Mutating a nanobody against a putative nucleotidyltransferase

The surface this nanobody covers consists of a helix rich in leucine, the charged loop leading into it, and a nearby strand with the loop that follows. It belongs to a putative nucleotidyltransferase from Actinomycetes.

Target sequence: MITPSTSTQNYDLPKKQIVLAILRKFGVVRAQLFGSAARGELGPNSDIDLLVELDGKVDYGKLLLLSEELEVATGRRFDVLTSIKEVFRPYIEPELVELPL

Starting nanobody sequence: EVQLLESGGGLVQPGGSLRLSCAASGFTFDDYDMSWVRQAPGKGPEWVSGINGDGSDTYYADSVKGRFTISRDNSKNTLYLQMNSLRAEDTAVYYCARVDMTEGRISRVYRGQGTLVTVSS

Predicted structure:
Amino acid sequence: MITPSTSTQNYDLPKKQIVLAILRKFGVVRAQLFGSAARGELGPNSDIDLLVELDGKVDYGKLLLLSEELEVATGRRFDVLTSIKEVFRPYIEPELVELPL
Amino acid sequence: EVQLLESGGGLVQPGGSLRLSCAASGFTFDDYDMSWVRQAPGKGPEWVSGINGDGSDTYYADSVKGRFTISRDNSKNTLYLQMNSLRAEDTAVYYCARVDMTEGRISRVYRGQGTLVTVSS
Repeated sequence: MITPSTSTQNYDLPKKQIVLAILRKFGVVRAQLFGSAARGELGPNSDIDLLVELDGKVDYGKLLLLSEELEVATGRRFDVLTSIKEVFRPYIEPELVELPL
Repeated sequence: EVQLLESGGGLVQPGGSLRLSCAASGFTFDDYDMSWVRQAPGKGPEWVSGINGDGSDTYYADSVKGRFTISRDNSKNTLYLQMNSLRAEDTAVYYCARVDMTEGRISRVYRGQGTLVTVSS
């Protein structure tokens, strides 16, 4: 869904308001798209790449359930990351799109 | 082979208590964070609680905080969930899980067959 016009970047996020509600339910305090979704190039079979920060320490079971609930709600698999490997950072950081949590 | 076996479920009245156990084998237990996840009939899975490898940090879903206590005995390779003040909405199959992260993403998921908890008057 298109956010306010301060950015020229279009992105693809199916069922955006439901996704944001689920992220808040799980205590996500910051979420950023990257990859094809962030570029507005989401293919019919592409996963949605999401970099998240949670409030406090991260329980891995919680991350699993977050990704599963997002998939059930949207019909799309979410690849949920808590960090980016340093070798990929120069390629991913320029395309990050902040979601309005 | 990684194996997780839950036990201790049963039928209990509202306000009652149960202690769930999860026996772990096939891996160095204290190297891994562990979680409890539950699934109520006709609903999706819900995260309940987590504990880090040495047991020093514990985490709870808001719905169970103050009523449930996660613990582990690394000498017995066993994860526990003490459930107090049980409510009808706690009725679910409870699973213990080991979820591995590699380079910031989930890389492996293990869980057992589950143990049924029914809270009914």

Nothing here is measured in an experiment: all structures and binding effects are computational predictions. Residues are numbered sequentially along each chain, not by an antibody scheme. Each step mutates the reference, meaning the best design so far, and is compared with it.

1. Binder G50, in CDR2, only grazes target D59. Does G50N reduce the binder's hold on the target? Yes, the predicted hold is greatly reduced. The variant has no reliable pose from which to read contacts. Glycine has no side chain, so asparagine may simply lack room.

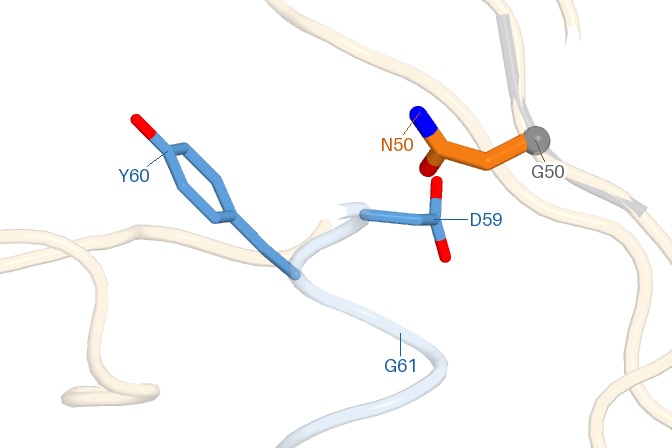
G50N is laid onto the reference pose, with the old residue in gray, the new side chain in orange and target D59, Y60 and G61 in blue. These views use one predicted model apiece and draw its polar contacts as dashes; only those that persist from model to model count as bonds in the text.

2. G50E puts glutamate at the same binder position, on the fringe of target D59. What is the consequence for target engagement? Engagement is predicted to be much weaker, with no dependable placement of the binder. Crowding would explain both replacements, and an acid near target D59 may add repulsion. The binder keeps G50.

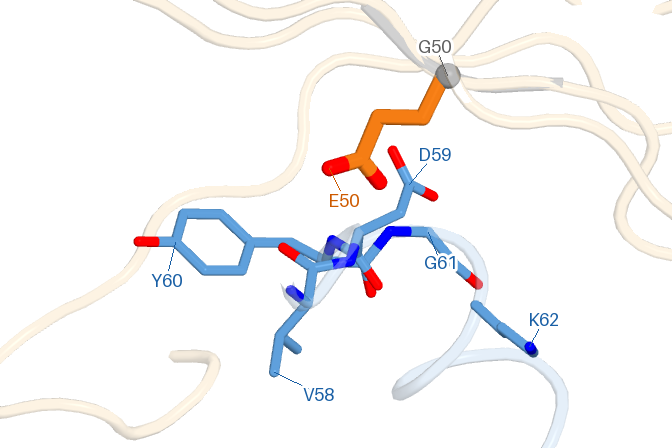
G50E is laid onto the reference pose beside target residues V58 to K62.

3. Binder Y59, in CDR2, rests against target K57 and D59. In the computational model, does Y59K tighten or loosen the complex? It loosens the complex, and the pose becomes uncertain. Lysine gives up the ring's flat packing surface and brings a positive charge near target K57, either of which could be responsible.

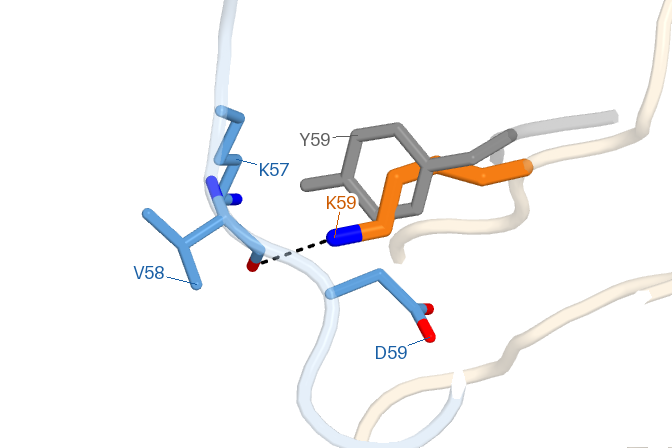
Y59K is shown with target K57, V58 and D59.

4. Binder D33, in CDR1, makes only glancing contact with Y60 of the target helix. Does D33S leave binding better or worse than in the reference? Much worse, by prediction. No trustworthy pose emerges, and so slight an original contact does not explain the loss. The starting design remains the reference.

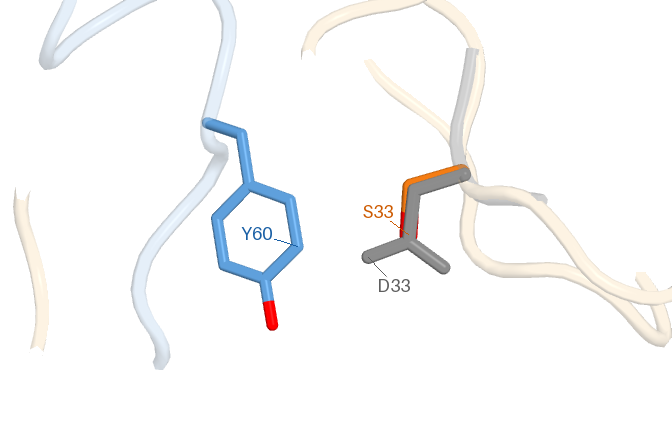
D33S is laid onto the reference pose near target Y60.

5. Y59F removes the hydroxyl from the binder ring that lies against target K57 and D59. Would the variant bind any differently? Yes, it is predicted to bind much more strongly, and it becomes the reference. F59 keeps those contacts and adds target V58, while binder D33 now packs against target Y60. Without a polar tip that needs water or a hydrogen-bond partner, the ring may settle more closely along the target loop.

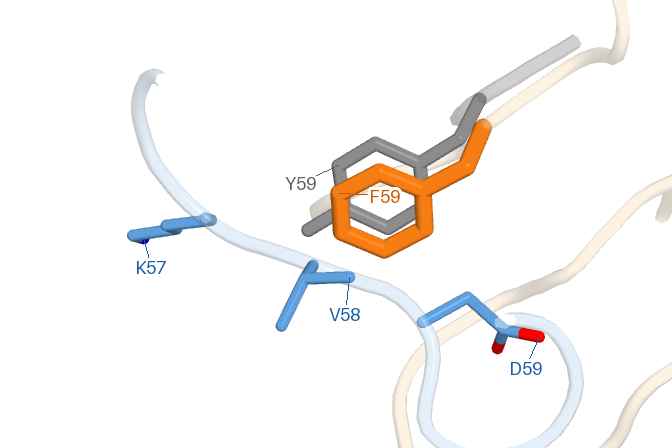
Y59F is shown with target K57, V58 and D59.

6. In CDR1, binder D33 leans on target Y60 and binder M34 just brushes target D59. Does D33S+M34Y reduce the hold on the target? No, the predicted hold becomes firmer, and both mutations join Y59F in the reference. S33 still packs against target Y60, Y34 hardly reaches target D59, and binder G104 gains a backbone hydrogen bond to target T82. D33S alone is unfavorable in step 4, so its effect seems to depend on Y34, F59 or both. Neither new mutation can be credited separately.

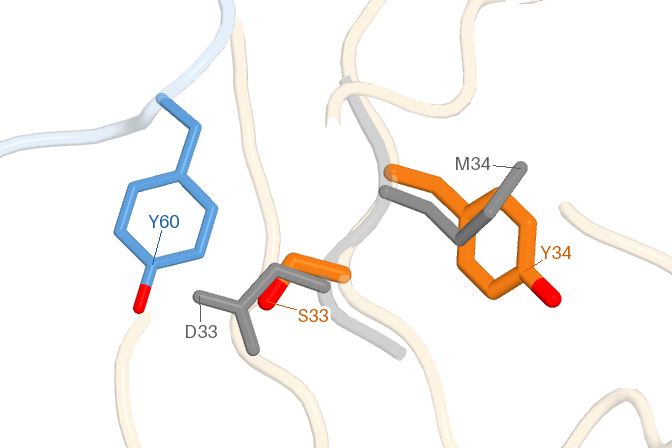
D33S+M34Y is shown with target Y60.

7. Binder G104, in CDR3, hydrogen-bonds to target T82, including a link between their backbones. What does G104I do to target engagement? It makes the predicted engagement much weaker, leaving no well-defined pose. Glycine permits close approach and backbone angles that a branched residue such as isoleucine resists, and this pairing probably needs one or both.

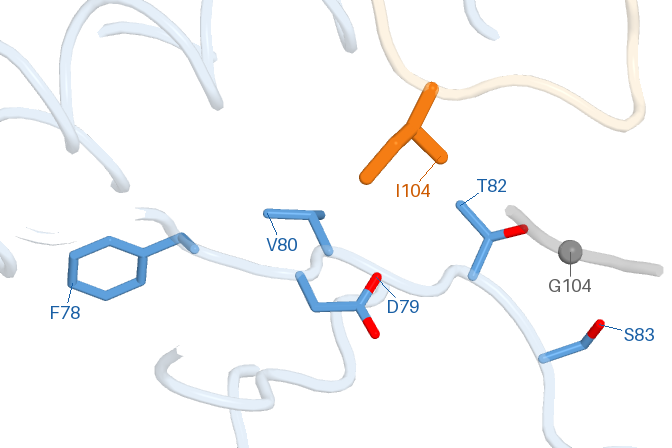
G104I is laid onto the reference pose among target F78, D79, V80, T82 and S83.

8. Binder G104 pairs with the backbone of target T82, while binder V109, also in CDR3, sits against L64 of the target helix. Does G104R+V109Y tighten or loosen the modelled complex? It loosens it greatly, and the binder cannot be placed with confidence. Arginine may disturb the backbone pairing, or tyrosine may be too bulky beside target L64. The step does not separate these possibilities.

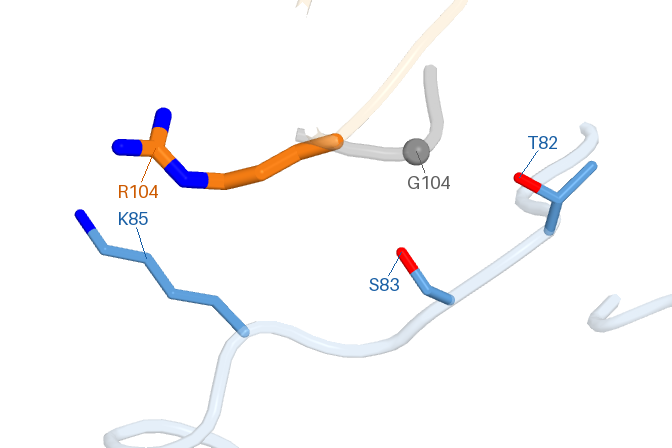
G104R is laid onto the reference pose near target T82, S83 and K85.

9. Binder D57, in CDR2, packs against target K57 and forms a salt bridge with it. Would D57Y make the binder bind any differently? Yes, much more weakly, according to the prediction. The tyrosine finds no consistent contact with the target. The likely cost is the lost charge pair, which a neutral ring cannot supply.

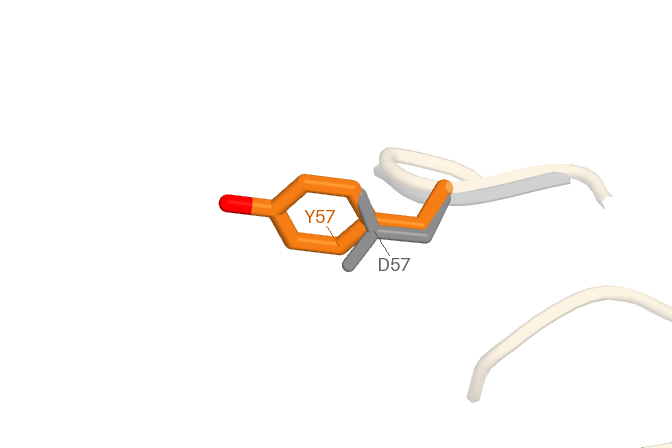
D57Y is shown with the old binder laid onto the new pose and no target residue close enough to be drawn.

10. Binder F59 lies along target K57, V58 and D59. Does restoring tyrosine with F59Y leave binding better or worse? Predicted binding is much worse, with no reliable pose. This mirrors step 5 and suggests that the hydroxyl is unwelcome with either version of CDR1.

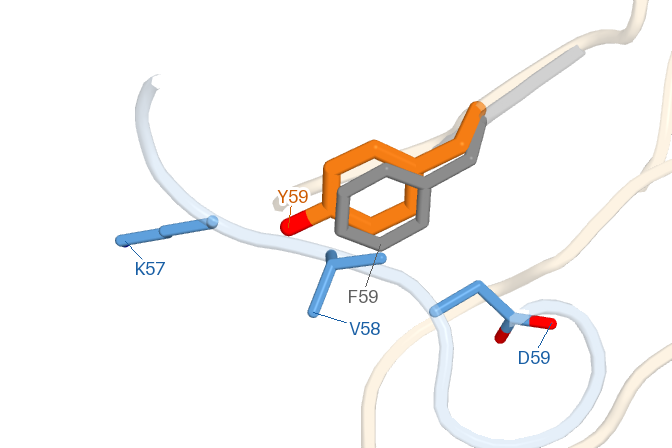
F59Y is laid onto the reference pose beside target K57, V58 and D59.

11. F59W enlarges the binder ring that covers target K57, V58 and D59. Does it reduce the hold on the target? Yes, the computed hold falls sharply, and no convincing pose is found. Being aromatic is evidently not enough. Tryptophan may be too large for the site, and its polar NH may suit it as poorly as the tyrosine hydroxyl does.

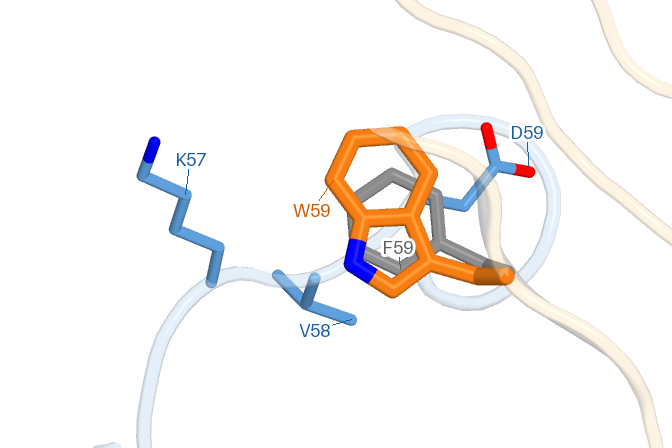
F59W is laid onto the reference pose beside target K57, V58 and D59.

12. Binder V99, in CDR3, nestles against Y60 and L64 of the target helix. What follows from V99T for target engagement? Much weaker engagement is expected, and the pose is unresolved. Threonine has nearly the shape of valine but trades a methyl for a hydroxyl, so the likely penalty is a polar group buried in a hydrophobic contact.

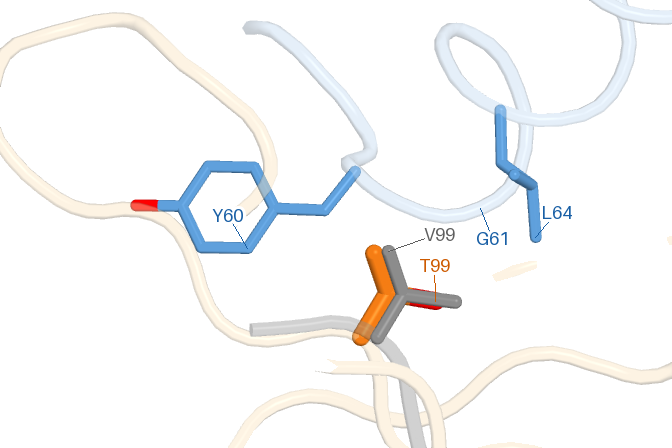
V99T is shown with target Y60, G61 and L64.

13. Binder R105, in CDR3, lies across D79 and L81 of the target strand and forms a salt bridge with that aspartate. In the model, does R105D tighten or loosen the complex? It loosens it greatly, leaving no dependable pose. The new aspartate probably repels target D79, and it lacks the long stem that arginine can lay against target L81.

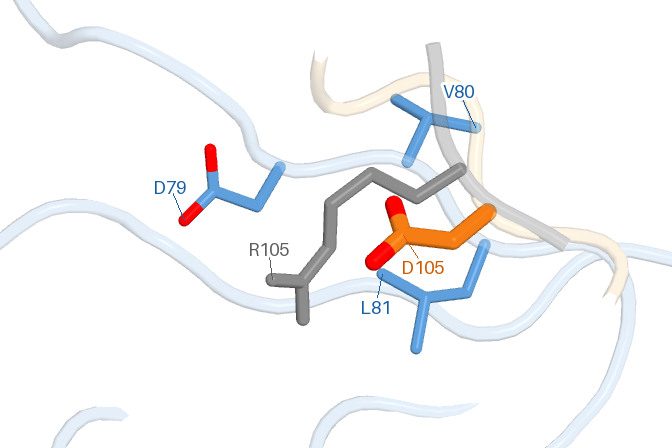
R105D is shown with target D79, V80 and L81.

14. Binder F59 covers target K57 to D59, and binder G104 hydrogen-bonds to target T82. Does F59I+G104Y leave binding better or worse? Much worse in the prediction, with the binder's placement uncertain. Losing the glycine could be enough, as step 7 suggests, so this pair says little about isoleucine at binder position 59.

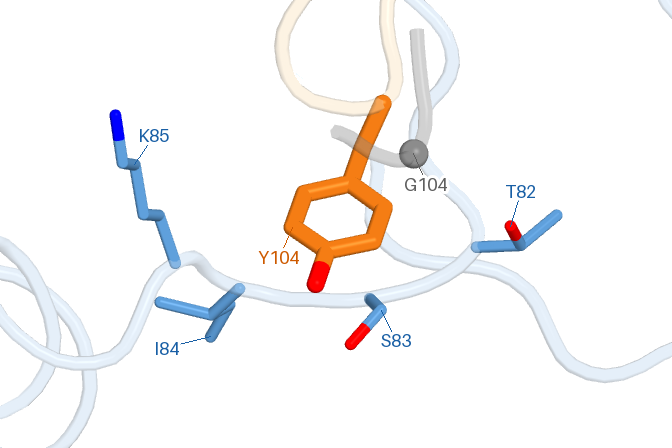
G104Y is shown with target T82, S83, I84 and K85.

15. R105N puts a neutral amide in place of the binder arginine that contacts target D79 and L81. Would the variant bind any differently? Yes, it is predicted to bind much more weakly, and no firm pose emerges. Repulsion is therefore unlikely to be the whole explanation for step 13. The position seems to need arginine's positive charge, its reach or both.

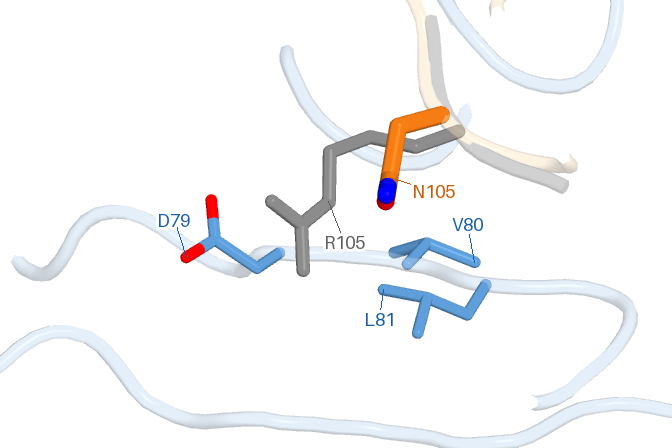
R105N is shown with target D79, V80 and L81.

16. V99F puts a larger hydrophobic side chain where binder V99 meets target Y60 and L64. Does it reduce the hold on the target? Yes, the modelled hold is greatly reduced, and no contacts can be assigned reliably. The ring probably overfills the space against the helix. Together with V99T, this suggests that both size and polarity matter here.

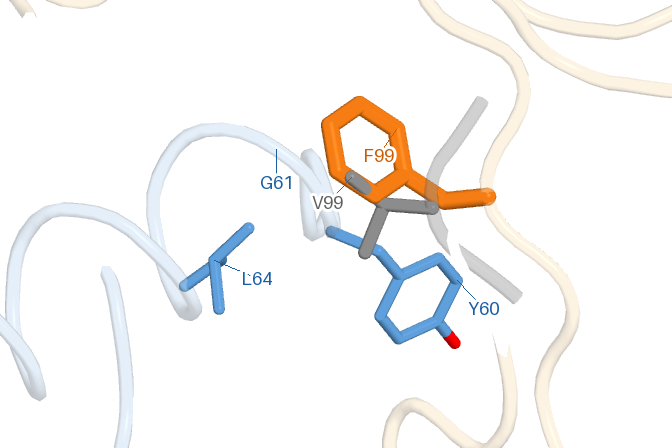
V99F is shown with target Y60, G61 and L64.

17. Binder S33 rests on target Y60, while binder I51, in CDR2, scarcely contacts target D59. Does S33R+I51G tighten or loosen the modelled complex? It loosens it greatly. R33 only skims target Y60, G51 stays marginal to target D59, and binder D57 loses its packing against target K57. Arginine may fit poorly beside the target ring, or glycine may deprive CDR2 of support, but the two effects cannot be separated.

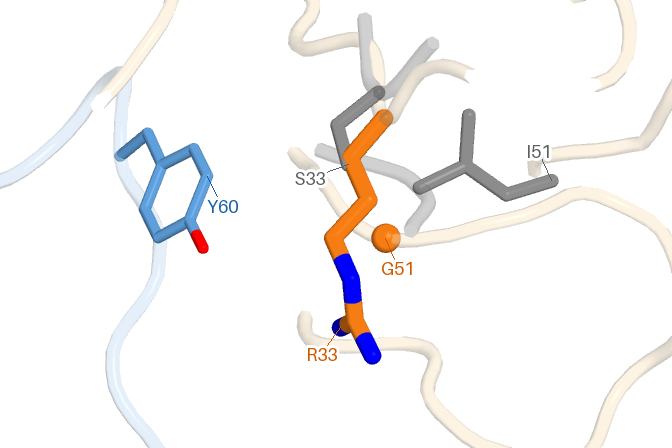
S33R+I51G is shown with target Y60.

The best design is the reference from step 6, which carries D33S+M34Y+Y59F. It is predicted to bind much better than the starting design, with moderate confidence in the modelled interface.

Final nanobody sequence: EVQLLESGGGLVQPGGSLRLSCAASGFTFDDYSYSWVRQAPGKGPEWVSGINGDGSDTFYADSVKGRFTISRDNSKNTLYLQMNSLRAEDTAVYYCARVDMTEGRISRVYRGQGTLVTVSS

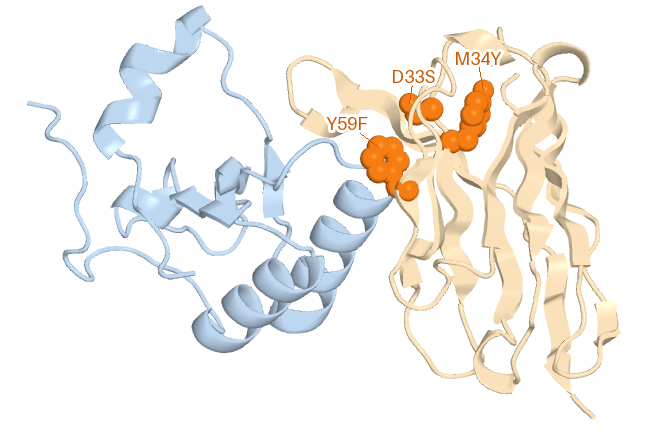
The final complex is shown with the target in pale blue, the binder in pale orange and the side chains changed by D33S+M34Y+Y59F as orange spheres.

Against the target helix, the predictions favor a closely fitted hydrophobic surface. Binder V99, M101, I106 and V109 cover target Y60, L63 and L64, while framework residues V37, P45 and W47 meet target L65. Of these binder positions, only 99 is varied alone, and it favors compact, nonpolar valine over a polar or bulky replacement. Binder S33 also packs against target Y60, but is favored only in the company of Y34 and F59.

At the loop before the helix, the predictions favor a plain phenyl ring at binder position 59, an aspartate at binder position 57 to pair with target K57, and glycine at binder position 50. At the strand and the loop after it, they favor binder G104 for backbone pairing with target T82, and the long, positive binder R105 against target D79 and L81. Other modelled polar contacts remain untested: binder S35 and W47 hydrogen-bond to target D59, and binder E103 and R111 form salt bridges with target K85 and E68, respectively.

The predictions disfavor crowding the binder's glycine sites at 50 and 104, removing its charges at 57 or 105, and adding bulk or polarity to its F59 or V99.